Side-chain replacements in a minibinder against a bacterial ester cyclase

The target is a bacterial ester cyclase, or possibly one domain of it, with this sequence: MSQTIEDNMLRFVSEVINQGNFDVVDEIADPNYVYRSPDEELHGTEALKGFLARYRTAFPDLRMAIDELVVANDTAVIFFTLTGTHEGPLMGIAPTGKEMRAHGVVRSRFEEGRIVEEWEVLDQLAILTQLGVVSLPP

The starting design is a minibinder of 65 residues: MKKPEISEEDLELLARIFATHLEFNGISDEDIRHAAESVAEGFSGVSAEEAYRLIREELERRARR

This is the structural model for those sequences.
Amino acid sequence: MSQTIEDNMLRFVSEVINQGNFDVVDEIADPNYVYRSPDEELHGTEALKGFLARYRTAFPDLRMAIDELVVANDTAVIFFTLTGTHEGPLMGIAPTGKEMRAHGVVRSRFEEGRIVEEWEVLDQLAILTQLGVVSLPP
Amino acid sequence: MKKPEISEEDLELLARIFATHLEFNGISDEDIRHAAESVAEGFSGVSAEEAYRLIREELERRARR
């Protein structure tokens, strides 16, 4: 269980996030998968692929680095750093050429070797402020 | 140079993103107004009043959870 969970999380980061091989989502996530964050809730693997595609469109060189991976029981937690260069549109923002760096945490729960739900915090406001379109309250 | 026009879907997402920040850092009306003004300065197709309303409504929705 723990080795299969670890292997699937590493595969998700390497193949899905870093390489854009979205067919792998269908192999490792349950069809009724749910993603939650403070900002978004996504239902089903096609919604997840759409969310990921939005980021890869904006940042074709998108890269998630695993800072720490913890596995316990049926759950994995990844602390990560996300980087990319703004080379495509994001929320209508024309490519700025600026690099972004954001930190996040995702908790993934498994059933029968597949991810059934994830909870994630990704500092999206940090990304937007680094691109220069919005600013933080003082 | 020209600020991008924001879609309704992206504006609602941006309101949620700011709501998350405000929940973490403490919520004041002044901070909501600053966030709203920043949105209106960064995008066309939205007023500071509209952005303020959406951020406030999202914060109120979260408070009911």
């Amino acid at each position: 269980m723990s080795q299969t969970i670890e292997d699937n999380m590493l595969r998700f980061v390497s193949e899905v996030i870093n390489q854009g091989n979205f067919d792998v989502v269908d192999e490792i996530a349950d069809p009724n998968y749910v993603y939650r964050s403070p900002d978004e809730e996504l239902h089903g693997t096609e919604a997840l692929k759409g969310f990921l595609a939005r980021y890869r469109t904006a940042f074709p060189d998108l890269r998630m680095a695993i800072d720490e991976l913890v596995v316990a029981n049926d759950t994995a937690v990844i602390f990560f750093t996300l980087t990319g260069t703004h080379e495509g549109p994001l929320m209508g923002i024309a490519p700025t050429g600026k690099e972004m760096r954001a930190h996040g945490v995702v908790r993934s729960r498994f059933e029968e070797g597949r991810i059934v739900e994830e909870w994630e915090v990704l500092d999206q406001l940090a990304i937007l402020t680094q691109l220069g379109v919005v600013s933080l309250p003082p | 140079m020209k600020k991008p026009e924001i879609s309704e879907e992206d504006l609602e997402l941006l309101a949620r993103i700011f709501a998350t920040h405000l929940e973490f850092n403490g919520i004041s009306d002044e901070d909501i107004r600053h966030a709203a003004e920043s949105v209106a300065e960064g995008f066309s197709g939205v007023s500071a009043e509209e952005a303020y309303r959406l951020i406030r409504e999202e914060l109120e929705r979260r408070a009911r959870r």

The site on the target consists largely of loops. It includes an acidic patch at Asp39 and Glu40, a nonpolar stretch from Met91 to Ile93, a helix bearing Gln124, Leu125 and Leu128, and a tail running from Val133 to Pro138. The binder meets this surface mainly with its first two helices and nearby loops. Nothing here has been measured, and all structures and effects are computed predictions.

The first design changes binder Phe18 to Ala in the first helix, where the phenyl ring rests against target Leu125 and Val134. Predicted affinity falls relative to the starting design. The variant cannot be placed reliably on the target, so the loss of nonpolar packing is only a tentative explanation.

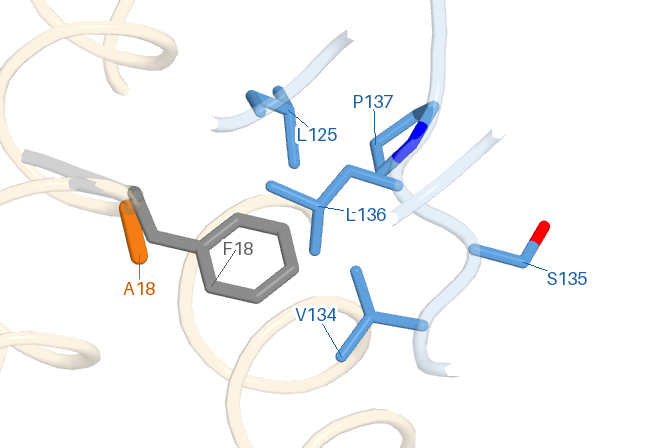
Binder Phe18 to Ala, with the old side chain in gray, the new one in orange, and target residues including Leu125 and Val134 in blue. In every panel, a dashed line is a polar contact in that particular model; some don't hold up in repeat predictions, and the text doesn't count them.

The next replacement, Phe18 to Arg, puts a long, charged side chain in place of the same ring. Computed binding goes down. Again there is no dependable bound structure, although a charge would plausibly be ill suited to target Leu125 and Val134.

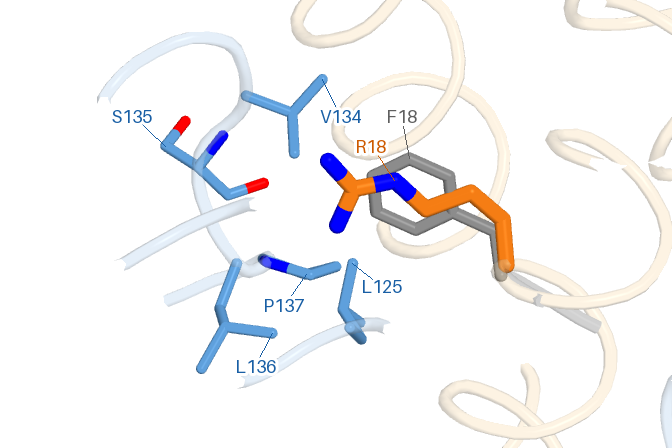
Phe18 to Arg, overlaid on the earlier design's pose, with target Leu125 and Val134.

Changing Phe18 to His offers those target residues a smaller, more polar ring. Predicted binding is essentially unchanged, and the starting design remains the running best. A flat ring may be what this position needs, but the placement of this variant is also uncertain.

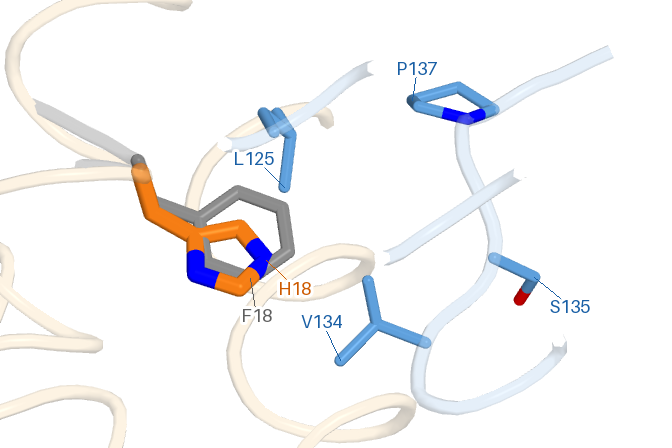
Phe18 to His beside target Leu125 and Val134.

The neighbouring binder residue, Ile17, lies against target Asp39, Gln124 and Leu125. With the replacement of Ile17 to Leu, predicted affinity rises sharply, and this design becomes the running best. Leucine touches the same residues, while binder Thr20 loses its contact with target Pro38, so the contacts do not explain the gain. Leucine generally suits a helix better than isoleucine, and its different branching may also fit this surface more closely.

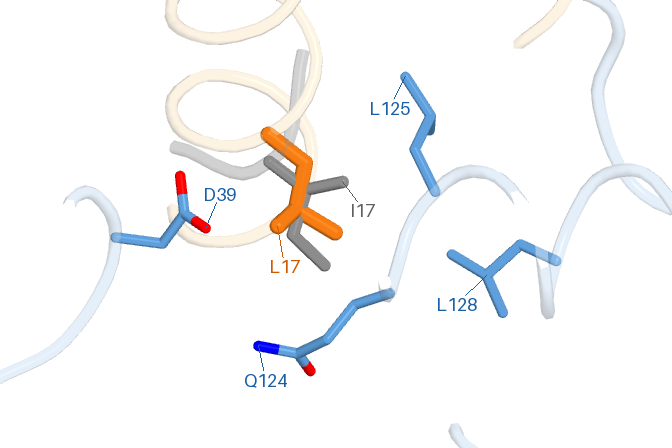
Ile17 to Leu among target Asp39, Gln124, Leu125 and Leu128.

One helical turn earlier, Leu13 to Arg replaces a binder side chain that touches target Glu40 and Met91. The predicted effect is negative. Arginine stays against Met91 and forms a salt bridge with Glu40, but it also approaches target Arg54, and binder Arg16 stops packing against target Asp39. Repulsion from Arg54 may outweigh the new ion pair.

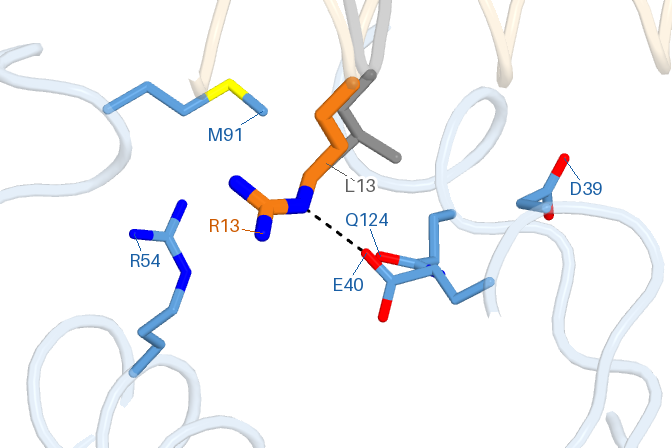
Leu13 to Arg with target Glu40, Arg54 and Met91.

In the binder's second helix, Asp31 to Arg reverses the charge of a residue lying against target Pro137. Computed binding goes up, and the replacement is carried forward alongside Leu17. Arginine keeps the Pro137 contact and hydrogen bonds to the backbone of target Pro138, while binder Phe18 now also reaches Pro137. The likely advantage is a long side chain that can donate a hydrogen bond to the end of the tail, which aspartate cannot do.

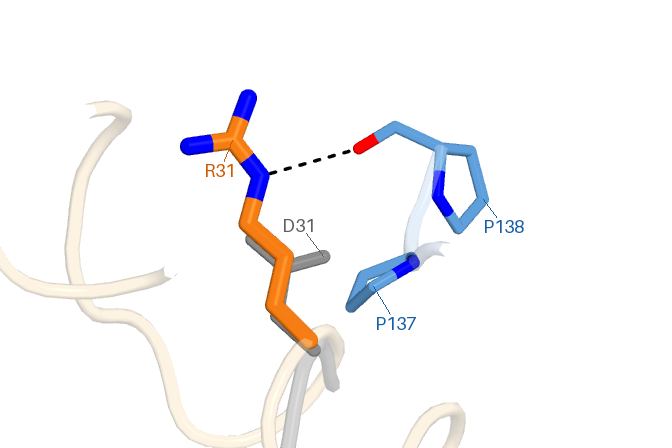
Asp31 to Arg next to target Pro137 and Pro138.

Binder Phe43 extends from a loop to meet target Met91, Ile93 and Val133 in the running best. Changing Phe43 to Ala greatly reduces predicted binding. Alanine makes no lasting contact with the target, which suggests that the ring anchors the loop across a gap too wide for a methyl group.

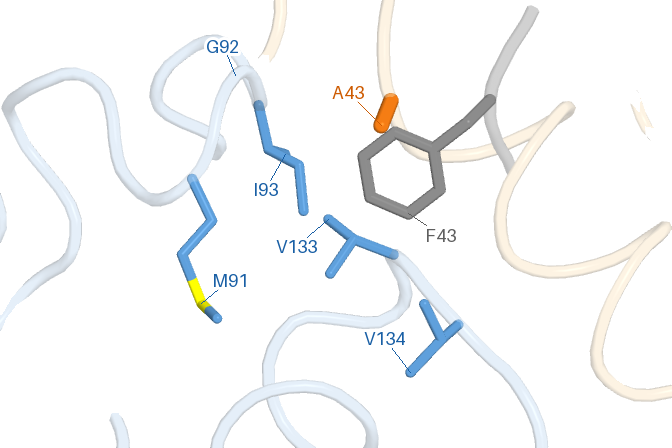
Phe43 to Ala with target Met91, Ile93 and Val133.

Leu14 to Phe enlarges a residue of the binder's first helix that only grazes target Leu128. Predicted affinity stays about level, and leucine is retained. The ring does reach target Met91, Leu128 and Val134, so additional contact does not by itself ensure a better prediction.

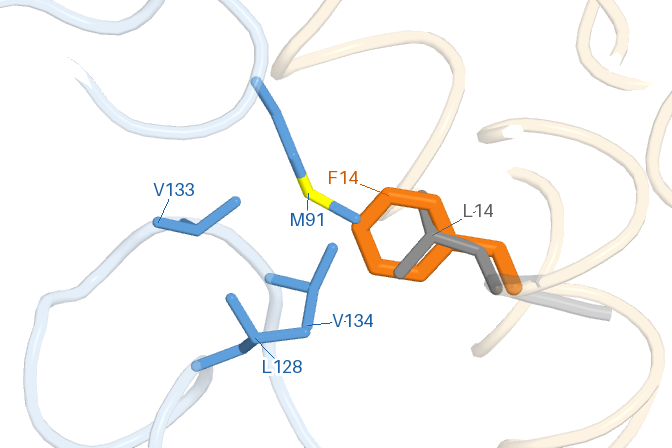
Leu14 to Phe among target Met91, Leu128 and Val134.

In the same helix, Glu9 to Val removes a charge from a position with no persistent target contact. The predicted effect is neutral, and the running best stands. Valine is equally detached from the target, which probably explains the indifference.

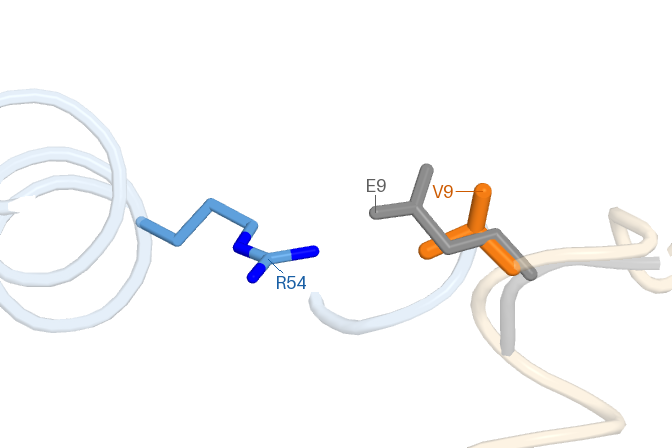
Glu9 to Val, shown with target Arg54.

Leu13 to Ala shortens the binder side chain that lies against target Glu40 and Met91. Here computed binding goes down. Alanine has no stable contact with the target, and binder Phe43 also parts from Met91. Some bulk at position 13 appears necessary to fill this part of the interface.

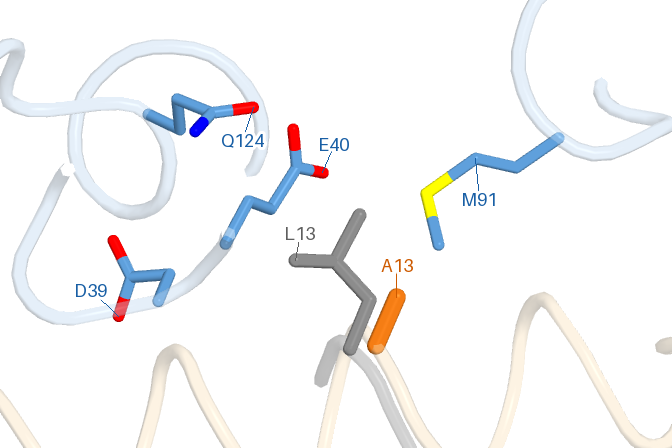
Leu13 to Ala near target Glu40 and Met91.

The next design changes binder Arg31 to Met, replacing the residue that touches target Pro137 and hydrogen bonds to the Pro138 backbone. Predicted affinity falls. Methionine lies against both prolines but cannot supply the hydrogen bond, and binder Phe43 loses contact with target Met91. This supports the inference that arginine contributes through its charged end as well as its length.

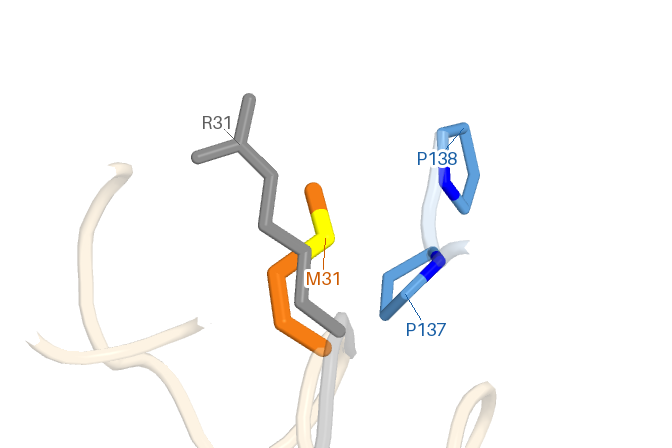
Arg31 to Met beside target Pro137 and Pro138.

With Leu13 to Phe, an aromatic ring takes the place of the binder leucine at target Glu40 and Met91. Computed binding hardly moves, so leucine stays. The ring touches Glu40 but not Met91. Taken with the alanine and arginine designs, this suggests that uncharged bulk matters more here than the particular contact with Met91.

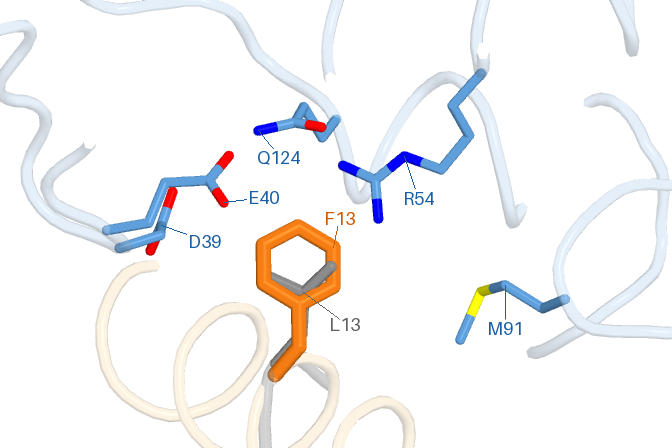
Leu13 to Phe with target Glu40, Arg54 and Met91.

Phe18 to Met substitutes a flexible nonpolar chain for the binder ring, which now meets target Leu125, Val134 and Pro137. The predicted effect is strongly negative. Methionine keeps Leu125 and Val134 but misses Pro137, and binder Phe43 separates from target Met91. Nonpolar character alone seems insufficient, perhaps because a rigid, flat face fits better between the target's helix and tail.

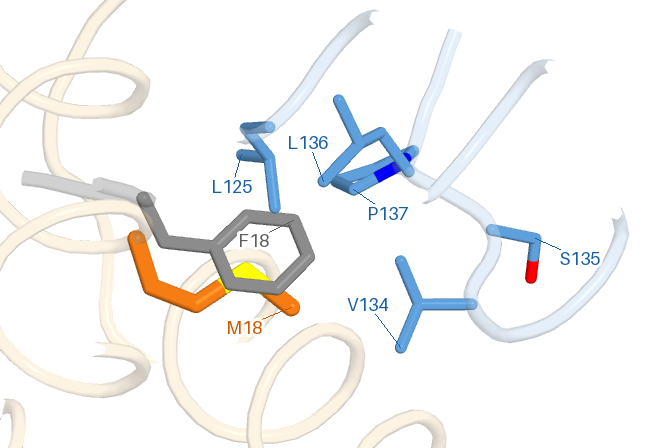
Phe18 to Met among target Leu125, Val134 and Pro137.

Leu17 to Arg introduces a positive charge where the binder touches target Asp39, Gln124 and Leu125. Predicted binding is reduced. Arginine remains against Asp39 and Gln124, adding a salt bridge with target Glu40 and a hydrogen bond to Gln124. However, it gives up Leu125, and binder Phe43 again loses target Met91. The new polar interactions probably fail to repay the loss of leucine's fit and the cost of drawing a charge out of water.

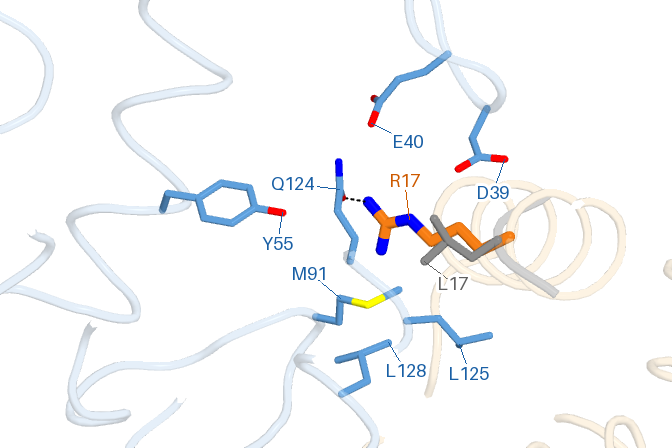
Leu17 to Arg with target Asp39, Glu40, Gln124 and Leu125.

Back in the binder's loop, Phe43 to Trp enlarges the ring that meets target Met91, Ile93 and Val133. Predicted affinity rises, and Trp43 joins Leu17 and Arg31 in the running best. Tryptophan preserves those contacts, extends to target Val134 and hydrogen bonds to the Met91 backbone. Binder His34 also gains hydrogen bonds to target Ser135 and the backbone of Leu136. The indole likely suits this spot because it combines a broad nonpolar face with an NH donor.

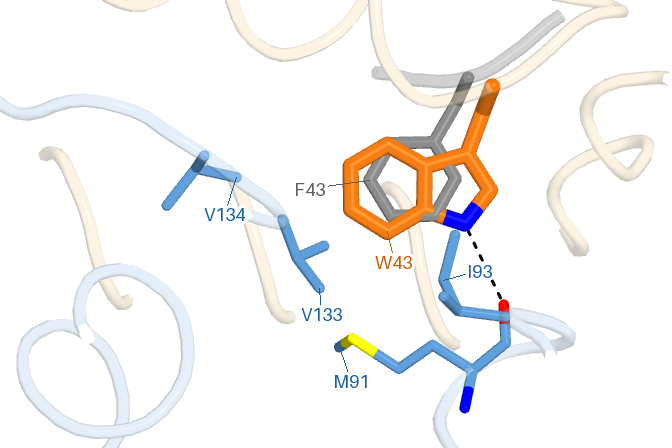
Phe43 to Trp among target Met91, Ile93, Val133 and Val134.

Phe18 to Thr puts a small polar residue where the binder ring touches target Leu125, Val134 and Pro137. Computed binding goes down steeply. Threonine retains only Leu125, and binder His21 loses Pro137. New contacts form from binder Thr20, His21 and Phe24 to target Pro38, Asp123 and Val121, respectively. The helix may be settling differently, without making up for the ring's hold on the tail.

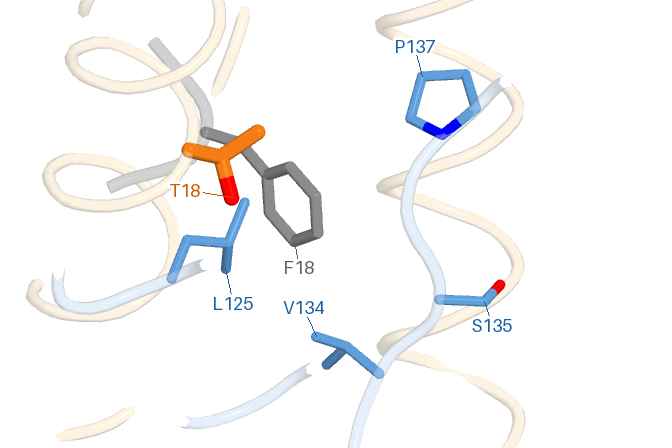
Phe18 to Thr near target Leu125, Val134 and Pro137.

Ser38, in the binder's second helix, hydrogen bonds to the backbone of target Ser135. The replacement of Ser38 to Pro has a large negative predicted effect. Proline touches target Val134, but the serine's bond disappears, as do those from binder His34 to target Ser135 and Leu136. Proline has no hydrogen to donate and tends to distort helices, which could account for both the local and the neighbouring losses.

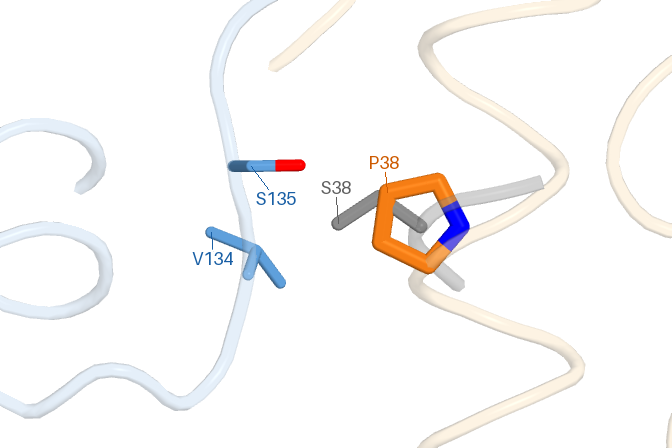
Binder Ser38 to Pro beside target Val134 and Ser135.

Asp10 to Ile makes a residue of the binder's first helix nonpolar where it rests against target Met91. Predicted affinity falls sharply. Isoleucine still touches Met91, but binder Trp43 no longer packs against that residue. The branched side chain may disturb the arrangement around Met91, although the contacts only partly explain so large an effect.

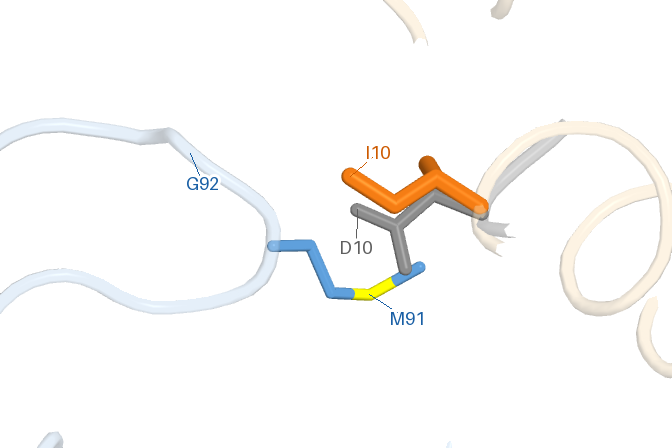
Asp10 to Ile with target Met91 and Gly92.

Trp43 to Ile exchanges the binder's indole, which spans target Met91, Ile93, Val133 and Val134, for a smaller aliphatic group. Predicted binding is reduced. Only the Ile93 contact survives at this position, and the hydrogen bond to the Met91 backbone is gone. Binder Pro4 and Leu14 lose target Ile93 and Met91, respectively, although binder Ser38 gains a hydrogen bond to target Ser135. Like alanine, isoleucine seems too short to bridge the target's loop and tail.

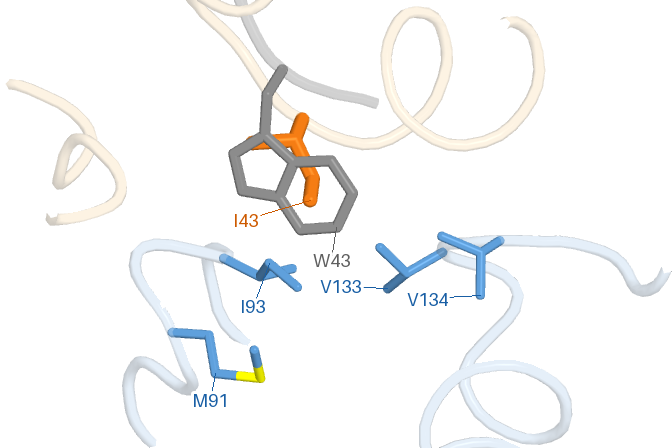
Trp43 to Ile with target Met91, Ile93, Val133 and Val134.

The best design overall combines Ile17 to Leu, Asp31 to Arg and Phe43 to Trp. Its predicted binding is greatly improved over the start, and its interface is modelled with confidence.

Its sequence is: MKKPEISEEDLELLARLFATHLEFNGISDERIRHAAESVAEGWSGVSAEEAYRLIREELERRARR

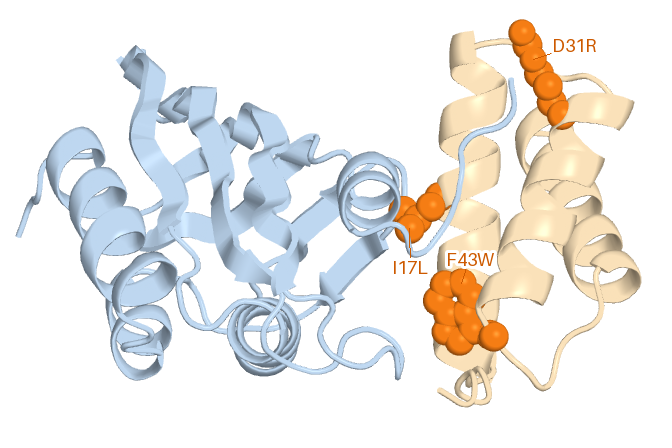
The whole final complex, with the target in pale blue, the binder in pale orange and the side chains that differ from the start as orange spheres.

Against this target, the predictions favor a nonpolar core built on binder positions 17, 18 and 43. Position 17 prefers leucine to isoleucine or arginine against target Asp39, Gln124 and Leu125. Position 18 favors a flat ring across target Leu125, Val134 and Pro137, with phenylalanine well supported and histidine an uncertain alternative. Position 43 favors a large aromatic residue, especially tryptophan, which links the target's Met91 loop to its tail and bonds to the backbone.

Around this core, the predictions favor uncharged bulk at binder position 13, aspartate over isoleucine at position 10, and hydrogen bonds from Arg31, His34 and Ser38 to the backbone of the target's tail. Binder positions 9 and 14 tolerate the replacements tried without benefit. The changes to avoid, as computed, are small side chains at 13, 18 or 43, loss of the ring at 18 or 43, proline at 38, and arginine at 13 or 17, even though it can pair with target Glu40.